# Building a Nanobody Interface on a DUF1492 Domain-Containing Protein

The target is a DUF1492 domain-containing protein from Eubacteriales, and the binder is a nanobody.

Target sequence: MSDVIGTLERARTMELEISTQVEHIERLHRIANRAQNSSAYAQEVVNKLARLERQLNDDIDRMCDAKADALRYISYLSGEERSVIEGYYILAKSWQQLSYDLYMSERRVYMLRKSGLNKLLERFGGDFPGYGGISAAAR
Starting nanobody sequence: QVQLVESGGGLVQSGDSLRLSCTASGRTLNAFLRGWYRQAPGKRRELVADILGERSTNYADSVKGRFTISRDNTKDTVYLQMNSLKPEDTAVYYCNAEDEPTFRSYWGKGTQVTVSS

This is the structural model for those sequences.
């Protein structure tokens, strides 16, 4: 059984983690560049960079797989719902970034993401991961 | 296991103010949409106000200009400031949260607000 929400969330999480790693590696390149002449320190930074870049390549491969899985689900959506779901999960945009980029209110972005997810769950999902926590306090 | 706990209700006079609070406890809610609903005797539960994120608010027409919703995410708390209260505001007030990523709704047990003329 595929977990629609889990698949979408994994794609977003991996995109965010890889973006963070890219920034870290870029910072280390700047440090190594400024330390040009110091043999011991510069060599230690270069060695760390090589390790991190190999790890990054492996993570990128796994991220591409996660995004392909997510895109199979997303392909059932169209229009504004697809734009919001793809922007949020594949491009890892915040809802504020989506609101700006798509010329939509933040409330409309939220409602479109909710509607798109519900459609995917109805089409592909089993039971929701939650259960009867519906409040009795309203009575 | 999430609990929403309302506080701040009570009996007040027409024209008075009250501030309701709703705090989530148990696990941290990832609830982007938080809100307040009310139900008067013999009436259907209605939306009073909600807040999406930090600043996107929505109000029922009957409370615009009098009520203000806000949130403090460091305390996992949402507030409803109710000014210029009227007898028709008398109801049980329920807080609500929609938890991400499932958009599942959670409800508090309610707090009574009674406005006498």
């Amino acid at each position: 059984m595929s977990d629609v929400i889990g698949t979408l969330e994994r794609a977003r999480t991996m995109e965010l983690e890889i973006s963070t790693q890219v920034e870290h590696i870029e910072r280390l390149h700047r440090i190594a560049n400024r330390a040009q002449n110091s043999s011991a320190y510069a060599q230690e930074v270069v060695n760390k960079l090589a390790r991190l870049e190999r790890q990054l390549n492996d993570d990128i491969d796994r991220m591409c797989d996660a995004k392909a899985d997510a895109l199979r689900y997303i392909s059932y959506l169209s229009g504004e719902e697809r734009s919001v779901i793809e922007g949020y999960y594949i491009l890892a945009k915040s809802w504020q970034q989506l609101s700006y980029d798509l010329y939509m209110s933040e409330r409309r972005v939220y409602m479109l993401r909710k509607s798109g997810l519900n459609k995917l769950l109805e089409r592909f999902g089993g039971d929701f991961p939650g259960y009867g926590g519906i409040s009795a306090a309203a009575r | 296991q999430v609990q929403l706990v309302e506080s701040g209700g009570g009996l007040v006079q027409s024209g008075d103010s009250l501030r309701l609070s709703c705090t989530a406890s148990g696990r941290t809610l990832n609830a982007f949409l938080r809100g307040w609903y009310r139900q008067a005797p013999g009436k259907r539960r209605e939306l009073v106000a909600d807040i999406l994120g930090e600043r996107s608010t929505n109000y029922a027409d009957s409370v615009k200009g009098r009520f203000t919703i806000s949130r403090d995410n460091t305390k996992d708390t949402v507030y409803l400031q109710m000014n210029s209260l009227k007898p028709e505001d008398t109801a049980v007030y329920y807080c609500n949260a929609e938890d991400e990523p499932t958009f599942r709704s959670y409800w508090g047990k309610g707090t009574q607000v009674t406005v006498s003329s």

Every structure, gain, loss and neutral result described here is a computational estimate, not a measurement. Residues are numbered sequentially along each chain.

## CDR2 at Arg107, CDR3 at Glu9 and Arg113

Step 1 made two swaps in the binder, S56D in CDR2 and P101I in CDR3. The pair scored above the starting design and became the new baseline. Ser56 had made a backbone hydrogen bond to the target's Arg107. Asp56 kept that bond and added a salt bridge and packing against the same arginine. At 101, proline had packed on the target's Ile5 and Glu9, while isoleucine packed on Glu9 alone. Nearby, the binder's Glu100 gave up a salt bridge with Arg113 for a hydrogen bond to Trp95 and a backbone hydrogen bond to Arg113, and Glu98 gained packing on Lys114. The new negative charge facing Arg107 probably helped, though the two swaps were not tested apart.

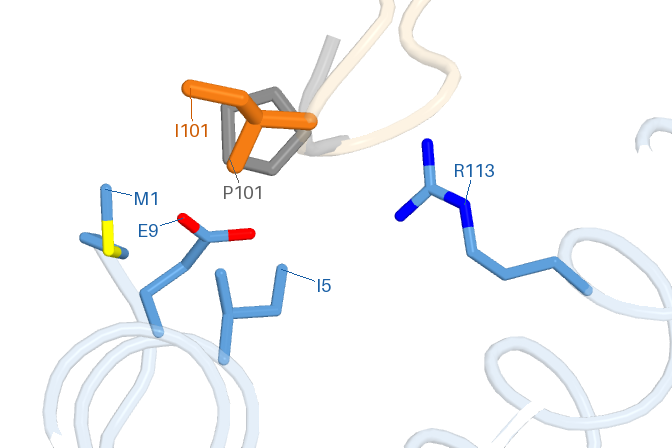
P101I, with the old side chain in gray, the new one in orange and the target's Met1, Ile5, Glu9 and Arg113 in blue. Dashes in these pictures mark polar contacts in a single prediction; the discussion ignores those that don't recur across predictions.

Step 2 combined F32K in CDR1 with E100G in CDR3. This design ranked lower, so the baseline stayed as it was. Phe32 had packed on the target's Tyr110, whereas Lys32 found no lasting partner. Gly100 kept only a slight contact with Arg113, and the hydrogen bond to Trp95 was gone. Three other binder residues also lost packing: Leu33 on Tyr110, Glu98 on Lys114 and Ile101 on Glu9. One likely factor is that glycine has no side chain with which to replace glutamate's polar contact.

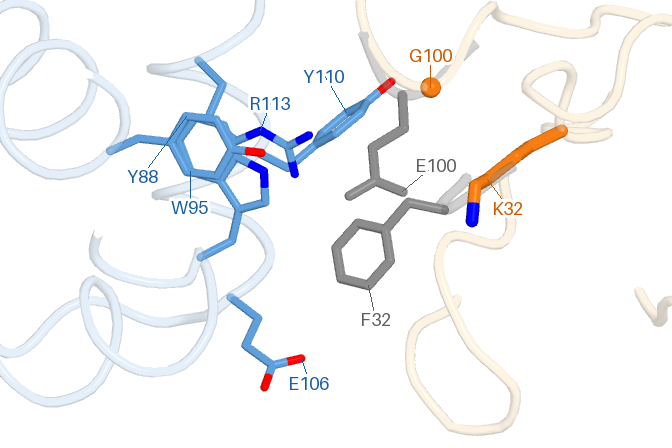
E100G and F32K, shown with the target's Tyr88, Trp95, Glu106, Tyr110 and Arg113.

Step 3 tried L52I and D56L, both in CDR2. The variant scored far below the baseline, which was kept. Leu52 had packed on the target's Glu106, Arg107 and Tyr110, and Asp56 had held Arg107 through its salt bridge and backbone hydrogen bond. The model gave no trustworthy placement for the variant, so its contacts cannot be compared. Leucine at 56 carries no charge to pair with Arg107, which may account for part of the loss. The share due to L52I, a swap between two nonpolar residues, is unknown.

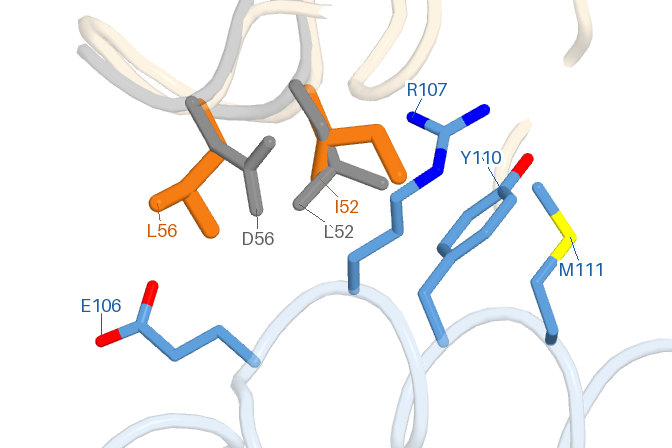
L52I and D56L, shown with the target's Glu106, Arg107, Tyr110 and Met111.

## CDR3 from Glu98 to Phe103

Step 4 changed two CDR3 residues, E98I and F103N. Together they were predicted to destabilize the complex strongly, and neither was carried forward. In the baseline, Glu98 formed a salt bridge with the target's Lys114, packed on it, and hydrogen-bonded to Tyr110. Phe103 packed on Tyr110, Arg113, Lys114 and Leu117. No reliable pose emerged for the variant. A plausible reason is that isoleucine cannot offer Lys114 a negative charge, but the effect of F103N cannot be separated from this.

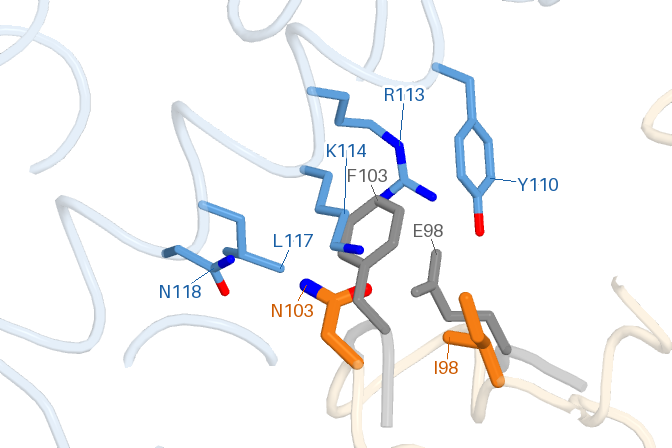
F103N and E98I, laid onto the earlier design's pose, with the target's Tyr110, Arg113, Lys114, Leu117 and Asn118.

Step 5 returned to position 103 with F103I and added T57V in CDR2. This version was superior by the score and became the baseline. Residue 57 touched Arg107 only lightly, both as threonine and as valine. Ile103 packed on the target's Leu117 alone, giving up phenylalanine's packing on Tyr110, Arg113 and Lys114, and the binder's Thr102 no longer packed on Ile5. The contacts therefore shrank while the ranking rose, and they do not explain the gain.

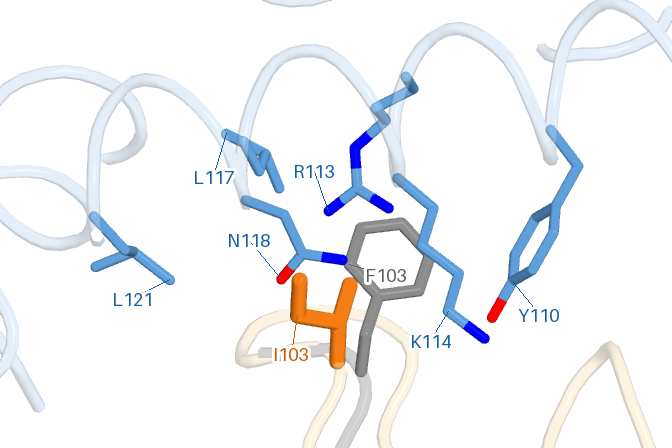
F103I, shown with the target's Tyr110, Arg113, Lys114, Leu117, Asn118 and Leu121.

## CDR1 at Trp95 and the acidic residues of CDR2 and CDR3

Step 6 paired F32K in CDR1 with R104E in CDR3. The result ranked far lower, and the baseline held. Phe32 had been packing on the target's Trp95 and Tyr110, but Lys32 made no stable contact. Residue 104 had none before or after. The whole binder moved to a different pose, in which Leu33 lost its packing on Tyr110 and Glu100 its hydrogen bond to Trp95. These losses fit the poor ranking, but the contacts do not show what caused the shift.

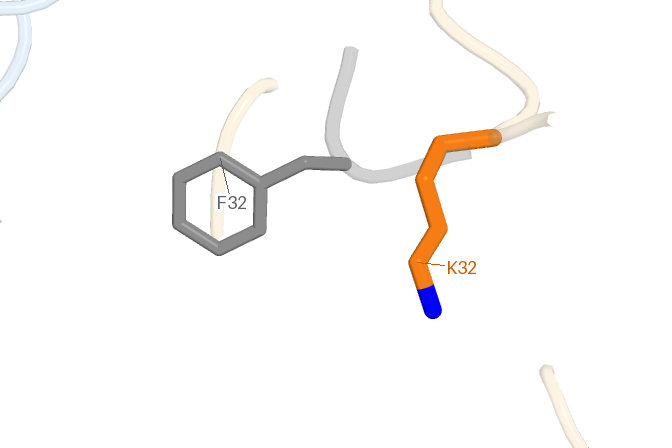
F32K, with the old binder laid onto the new pose; no target residue is close enough to be drawn.

Step 7 replaced two acidic residues through D50Q in CDR2 and E100L in CDR3. The design fell far below the baseline, and both swaps were dropped. Asp50 had formed a salt bridge with the target's Arg107. Glu100 had hydrogen-bonded to Trp95 and packed on it, with a backbone hydrogen bond to Arg113. The variant had no dependable pose to examine. The loss of negative charge near these arginines is a reasonable suspect, although the pair does not show which swap cost more.

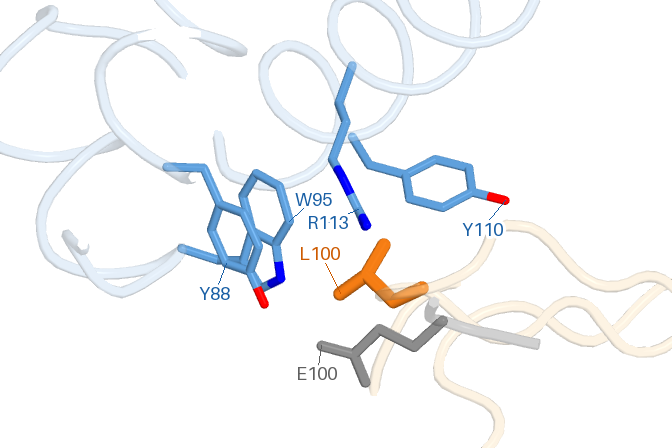
E100L, shown with the target's Tyr88, Trp95, Tyr110 and Arg113.

Step 8 introduced two tyrosines, N58Y in CDR2 and I101Y in CDR3. By the score this variant was inferior, and the baseline did not change. Position 58 brushed Arg107 with either residue. Ile101 had packed on the target's Glu9, while Tyr101 spread itself thinly, making only faint contacts with Ile5, Glu9, Tyr88, Tyr89, Arg113 and Leu117. Tyrosine may simply be too large to settle where isoleucine did.

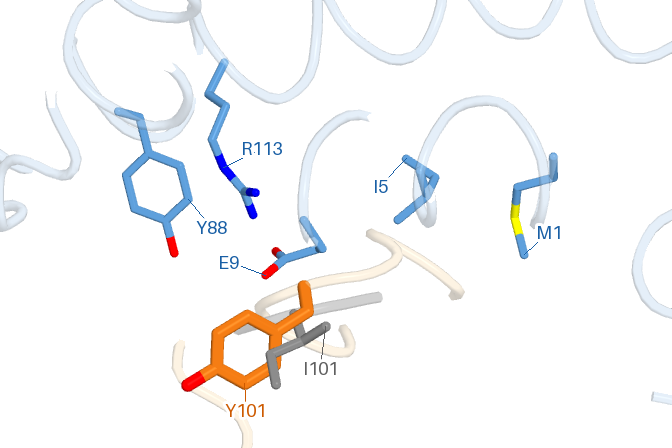
I101Y, shown with the target's Met1, Ile5, Glu9, Tyr88 and Arg113.

Step 9 tested L52F in CDR2 with I101V in CDR3. The pair was predicted to destabilize the complex, so it was set aside. Phe52 packed on the same target residues as leucine: Glu106, Arg107 and Tyr110. Val101 still packed on Glu9 and even gained a backbone hydrogen bond to Arg113. Nothing in these contacts accounts for the lower ranking.

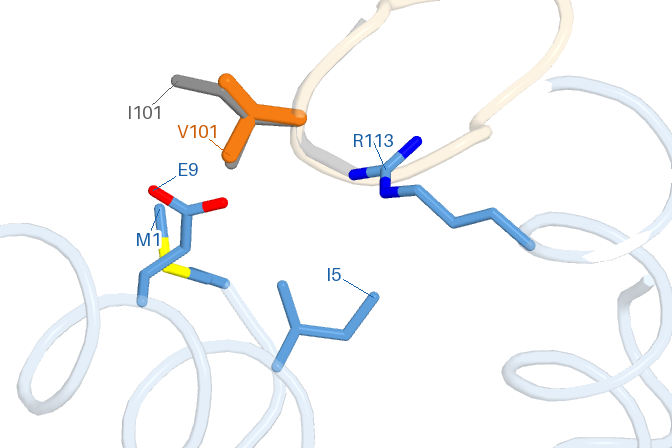
I101V, shown with the target's Met1, Ile5, Glu9 and Arg113.

Step 10 joined three swaps, F32K, E100G and R104E. The combination scored far below the baseline, which remained in place. It put at risk Phe32's packing on the target's Trp95 and Tyr110, along with Glu100's contacts with Trp95 and Arg113; Arg104 had no steady contact to lose. The model could not place this variant with confidence. Glycine's missing side chain again offers a partial explanation, but three simultaneous swaps leave the blame shared.

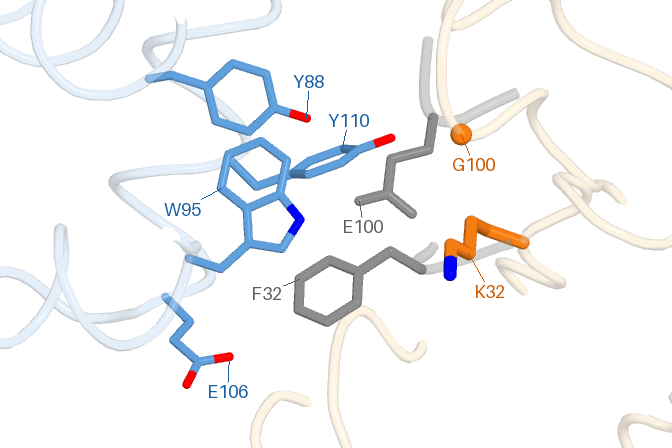
E100G and F32K, laid onto the earlier design's pose, with the target's Tyr88, Trp95, Glu106 and Tyr110.

Step 11 put glycine at two CDR3 positions, E98G and E100G. It ranked far lower, and the baseline was retained. Glu98 had bridged to the target's Lys114, hydrogen-bonded to Tyr110 and packed on both, while Glu100 had engaged Trp95 and Arg113. No convincing pose was found for the variant. Two negative side chains vanished at once from a region facing Lys114 and Arg113, which probably contributed.

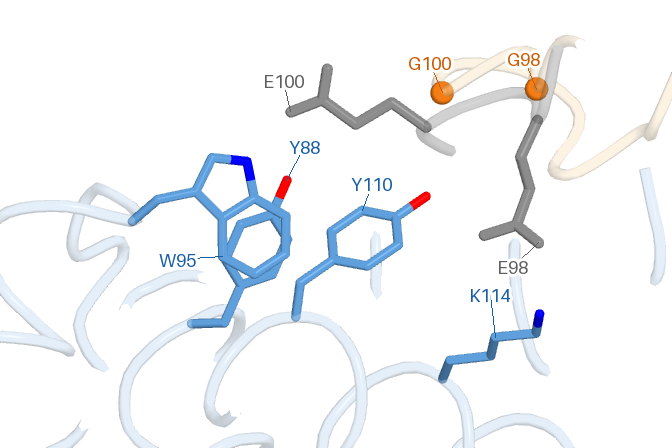
E100G and E98G, laid onto the earlier design's pose, with the target's Tyr88, Trp95, Tyr110 and Lys114.

## The nonpolar surface of CDR1 and CDR2

Step 12 combined F32W in CDR1 with L52V in CDR2. The variant ranked below the baseline and was not kept. Trp32 packed on the target's Trp95 and Tyr110, just as phenylalanine had. Val52 still packed on Glu106 and Arg107 but lost Tyr110, and the side chain of Asp56 gained a hydrogen bond to the backbone of Arg107. Valine is smaller than leucine, which may explain the lost contact, if not the whole drop.

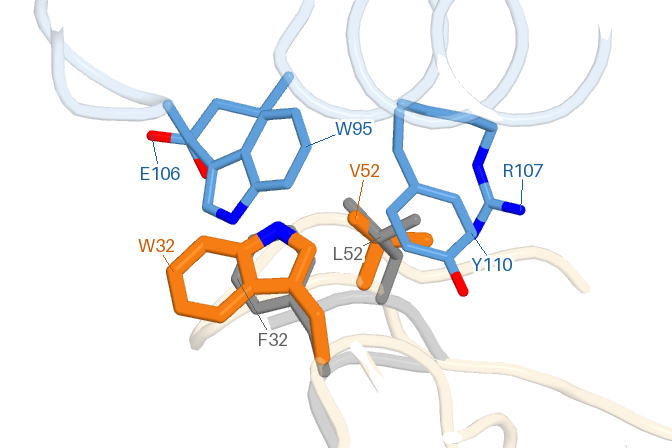
F32W and L52V, shown with the target's Trp95, Glu106, Arg107 and Tyr110.

Step 13 set F32D in CDR1 beside E100Y in CDR3. It proved inferior by the score, leaving the baseline unchanged. Asp32 only grazed Tyr110, and the packing on Trp95 disappeared. Tyr100, by contrast, was well occupied: it hydrogen-bonded to the target's Tyr88 and Trp95, packed on both and on Tyr110, and kept the backbone hydrogen bond to Arg113. The small, charged aspartate is probably a poor match for the aromatic pair that Phe32 had covered, and the added contacts at 100 did not make up the difference.

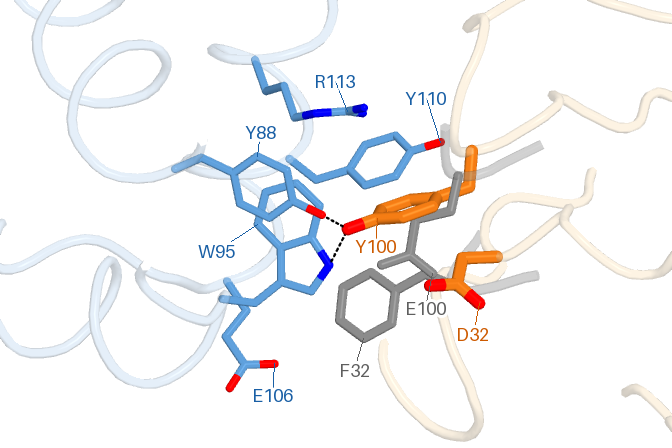
E100Y and F32D, shown with the target's Tyr88, Trp95, Glu106, Tyr110 and Arg113.

Step 14 tried I51P in CDR2 and I101A in CDR3. The pair was predicted to destabilize the complex severely, and the baseline stood. Ile51 had made only a light contact with Arg107, while Ile101 had packed on the target's Glu9. The variant's pose was too uncertain to read. Alanine is smaller than isoleucine and offers less surface for packing, but the contribution of I51P cannot be judged.

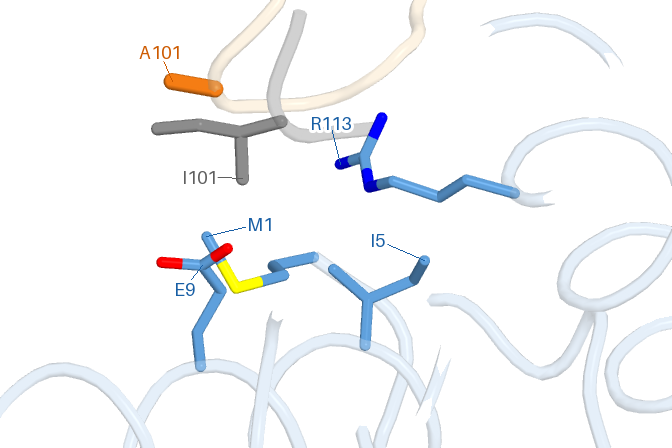
I101A, laid onto the earlier design's pose, with the target's Met1, Ile5, Glu9 and Arg113.

Step 15 altered charge in two loops, with L52E in CDR2 and D99K in CDR3. The design scored far below the baseline, and neither swap survived. Leu52 had packed on the target's Glu106, Arg107 and Tyr110, while Asp99 had barely met Tyr110. Again the model settled on no credible pose. Putting a charged side chain where a nonpolar one had packed, close to the like-charged Glu106, is a likely cost.

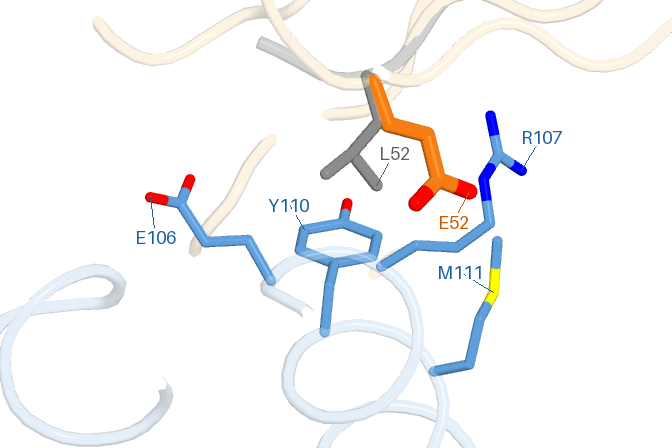
L52E, laid onto the earlier design's pose, with the target's Glu106, Arg107, Tyr110 and Met111.

Step 16 placed glutamine at two CDR2 positions, L52Q and N58Q. This variant, too, ranked far lower, and the baseline was kept. Leu52's packing was the main contact at stake, since Asn58 had only skimmed Arg107. No firm pose was available for comparison. Glutamine's polarity probably suits position 52 less well than leucine's nonpolar side chain.

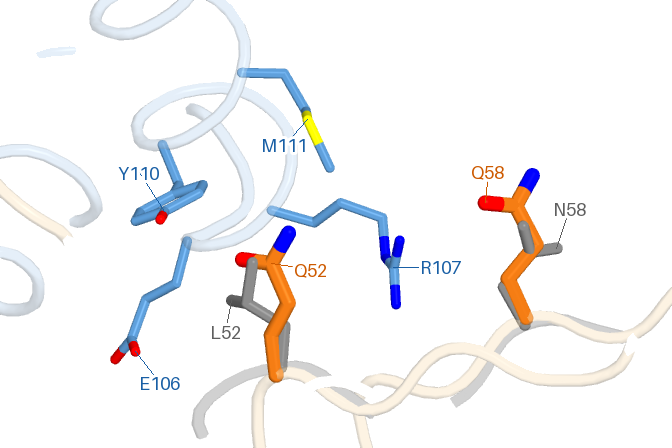
L52Q and N58Q, laid onto the earlier design's pose, with the target's Glu106, Arg107, Tyr110 and Met111.

Step 17 brought together F32K and R34M in CDR1 with R104E in CDR3. The trio was predicted to stabilize the complex relative to the baseline, and it replaced it. Here Lys32 packed on the target's Trp95 and Tyr110, as Phe32 had. Leu33 gained packing on Met111, and Ile103 on Leu121. Residues 34 and 104 made no steady target contact before or after. Step 6 had tried F32K and R104E on this same baseline without R34M and ranked far lower, so adding R34M made the difference in that setting. The contacts do not reveal how.

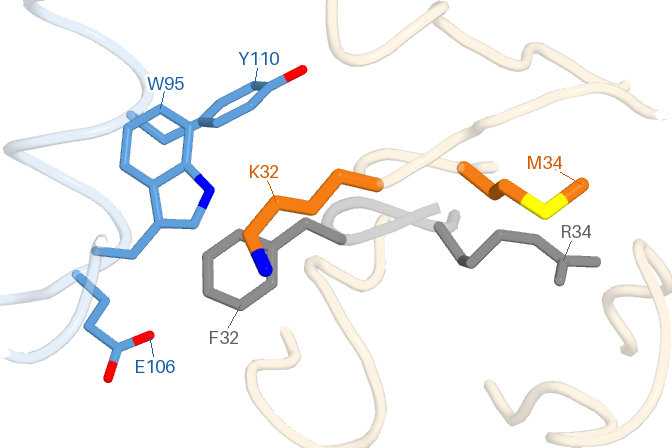
F32K and R34M, shown with the target's Trp95, Glu106 and Tyr110.

The design from step 17 was the best overall and ranked far above the starting nanobody.

Best nanobody sequence: QVQLVESGGGLVQSGDSLRLSCTASGRTLNAKLMGWYRQAPGKRRELVADILGERDVNYADSVKGRFTISRDNTKDTVYLQMNSLKPEDTAVYYCNAEDEITIESYWGKGTQVTVSS

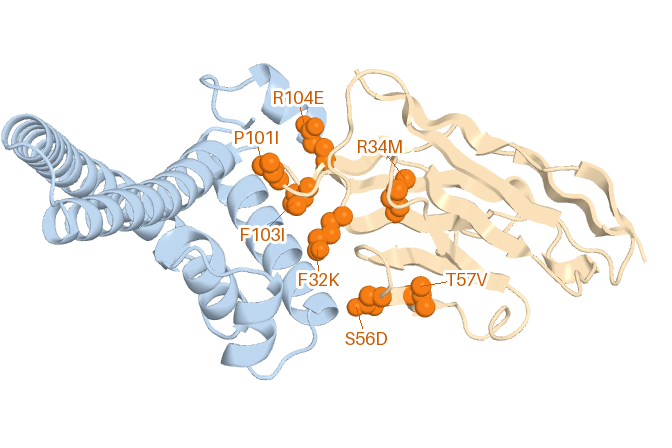
The whole final complex, with the target in pale blue, the binder in pale orange and the side chains that differ from the start as orange spheres.

## What this target wants from a binder

The predictions favor negative charge opposite the target's basic residues. Asp50 and Asp56 both pair with Arg107, and Glu98 pairs with Lys114. Every swap that removed one of these acids ranked far lower, though always with a partner swap. Glutamate is also favored at 100, near Trp95 and Arg113: glycine, leucine and tyrosine all appeared in lower-ranking designs, and tyrosine did so despite its richer contacts.

Position 52 favors leucine. Isoleucine, valine, phenylalanine, glutamate and glutamine all came with losses, again never alone. Isoleucine is favored at 101, against Glu9, over the alanine, valine and tyrosine tried later. At 103 it also served well, beside Leu117 and Leu121, although its gain arrived together with T57V.

Position 32 should cover Trp95 and Tyr110. Phenylalanine did so, and lysine did so in the best design, where Met34 accompanied it. Lysine without Met34 is best avoided, as is aspartate. Tryptophan kept the contacts, but its design still ranked lower alongside L52V.

The broader lesson is to preserve the acidic anchors and the leucine at 52, to test CDR1 swaps in combination, and not to treat a longer set of contacts as proof of a better design.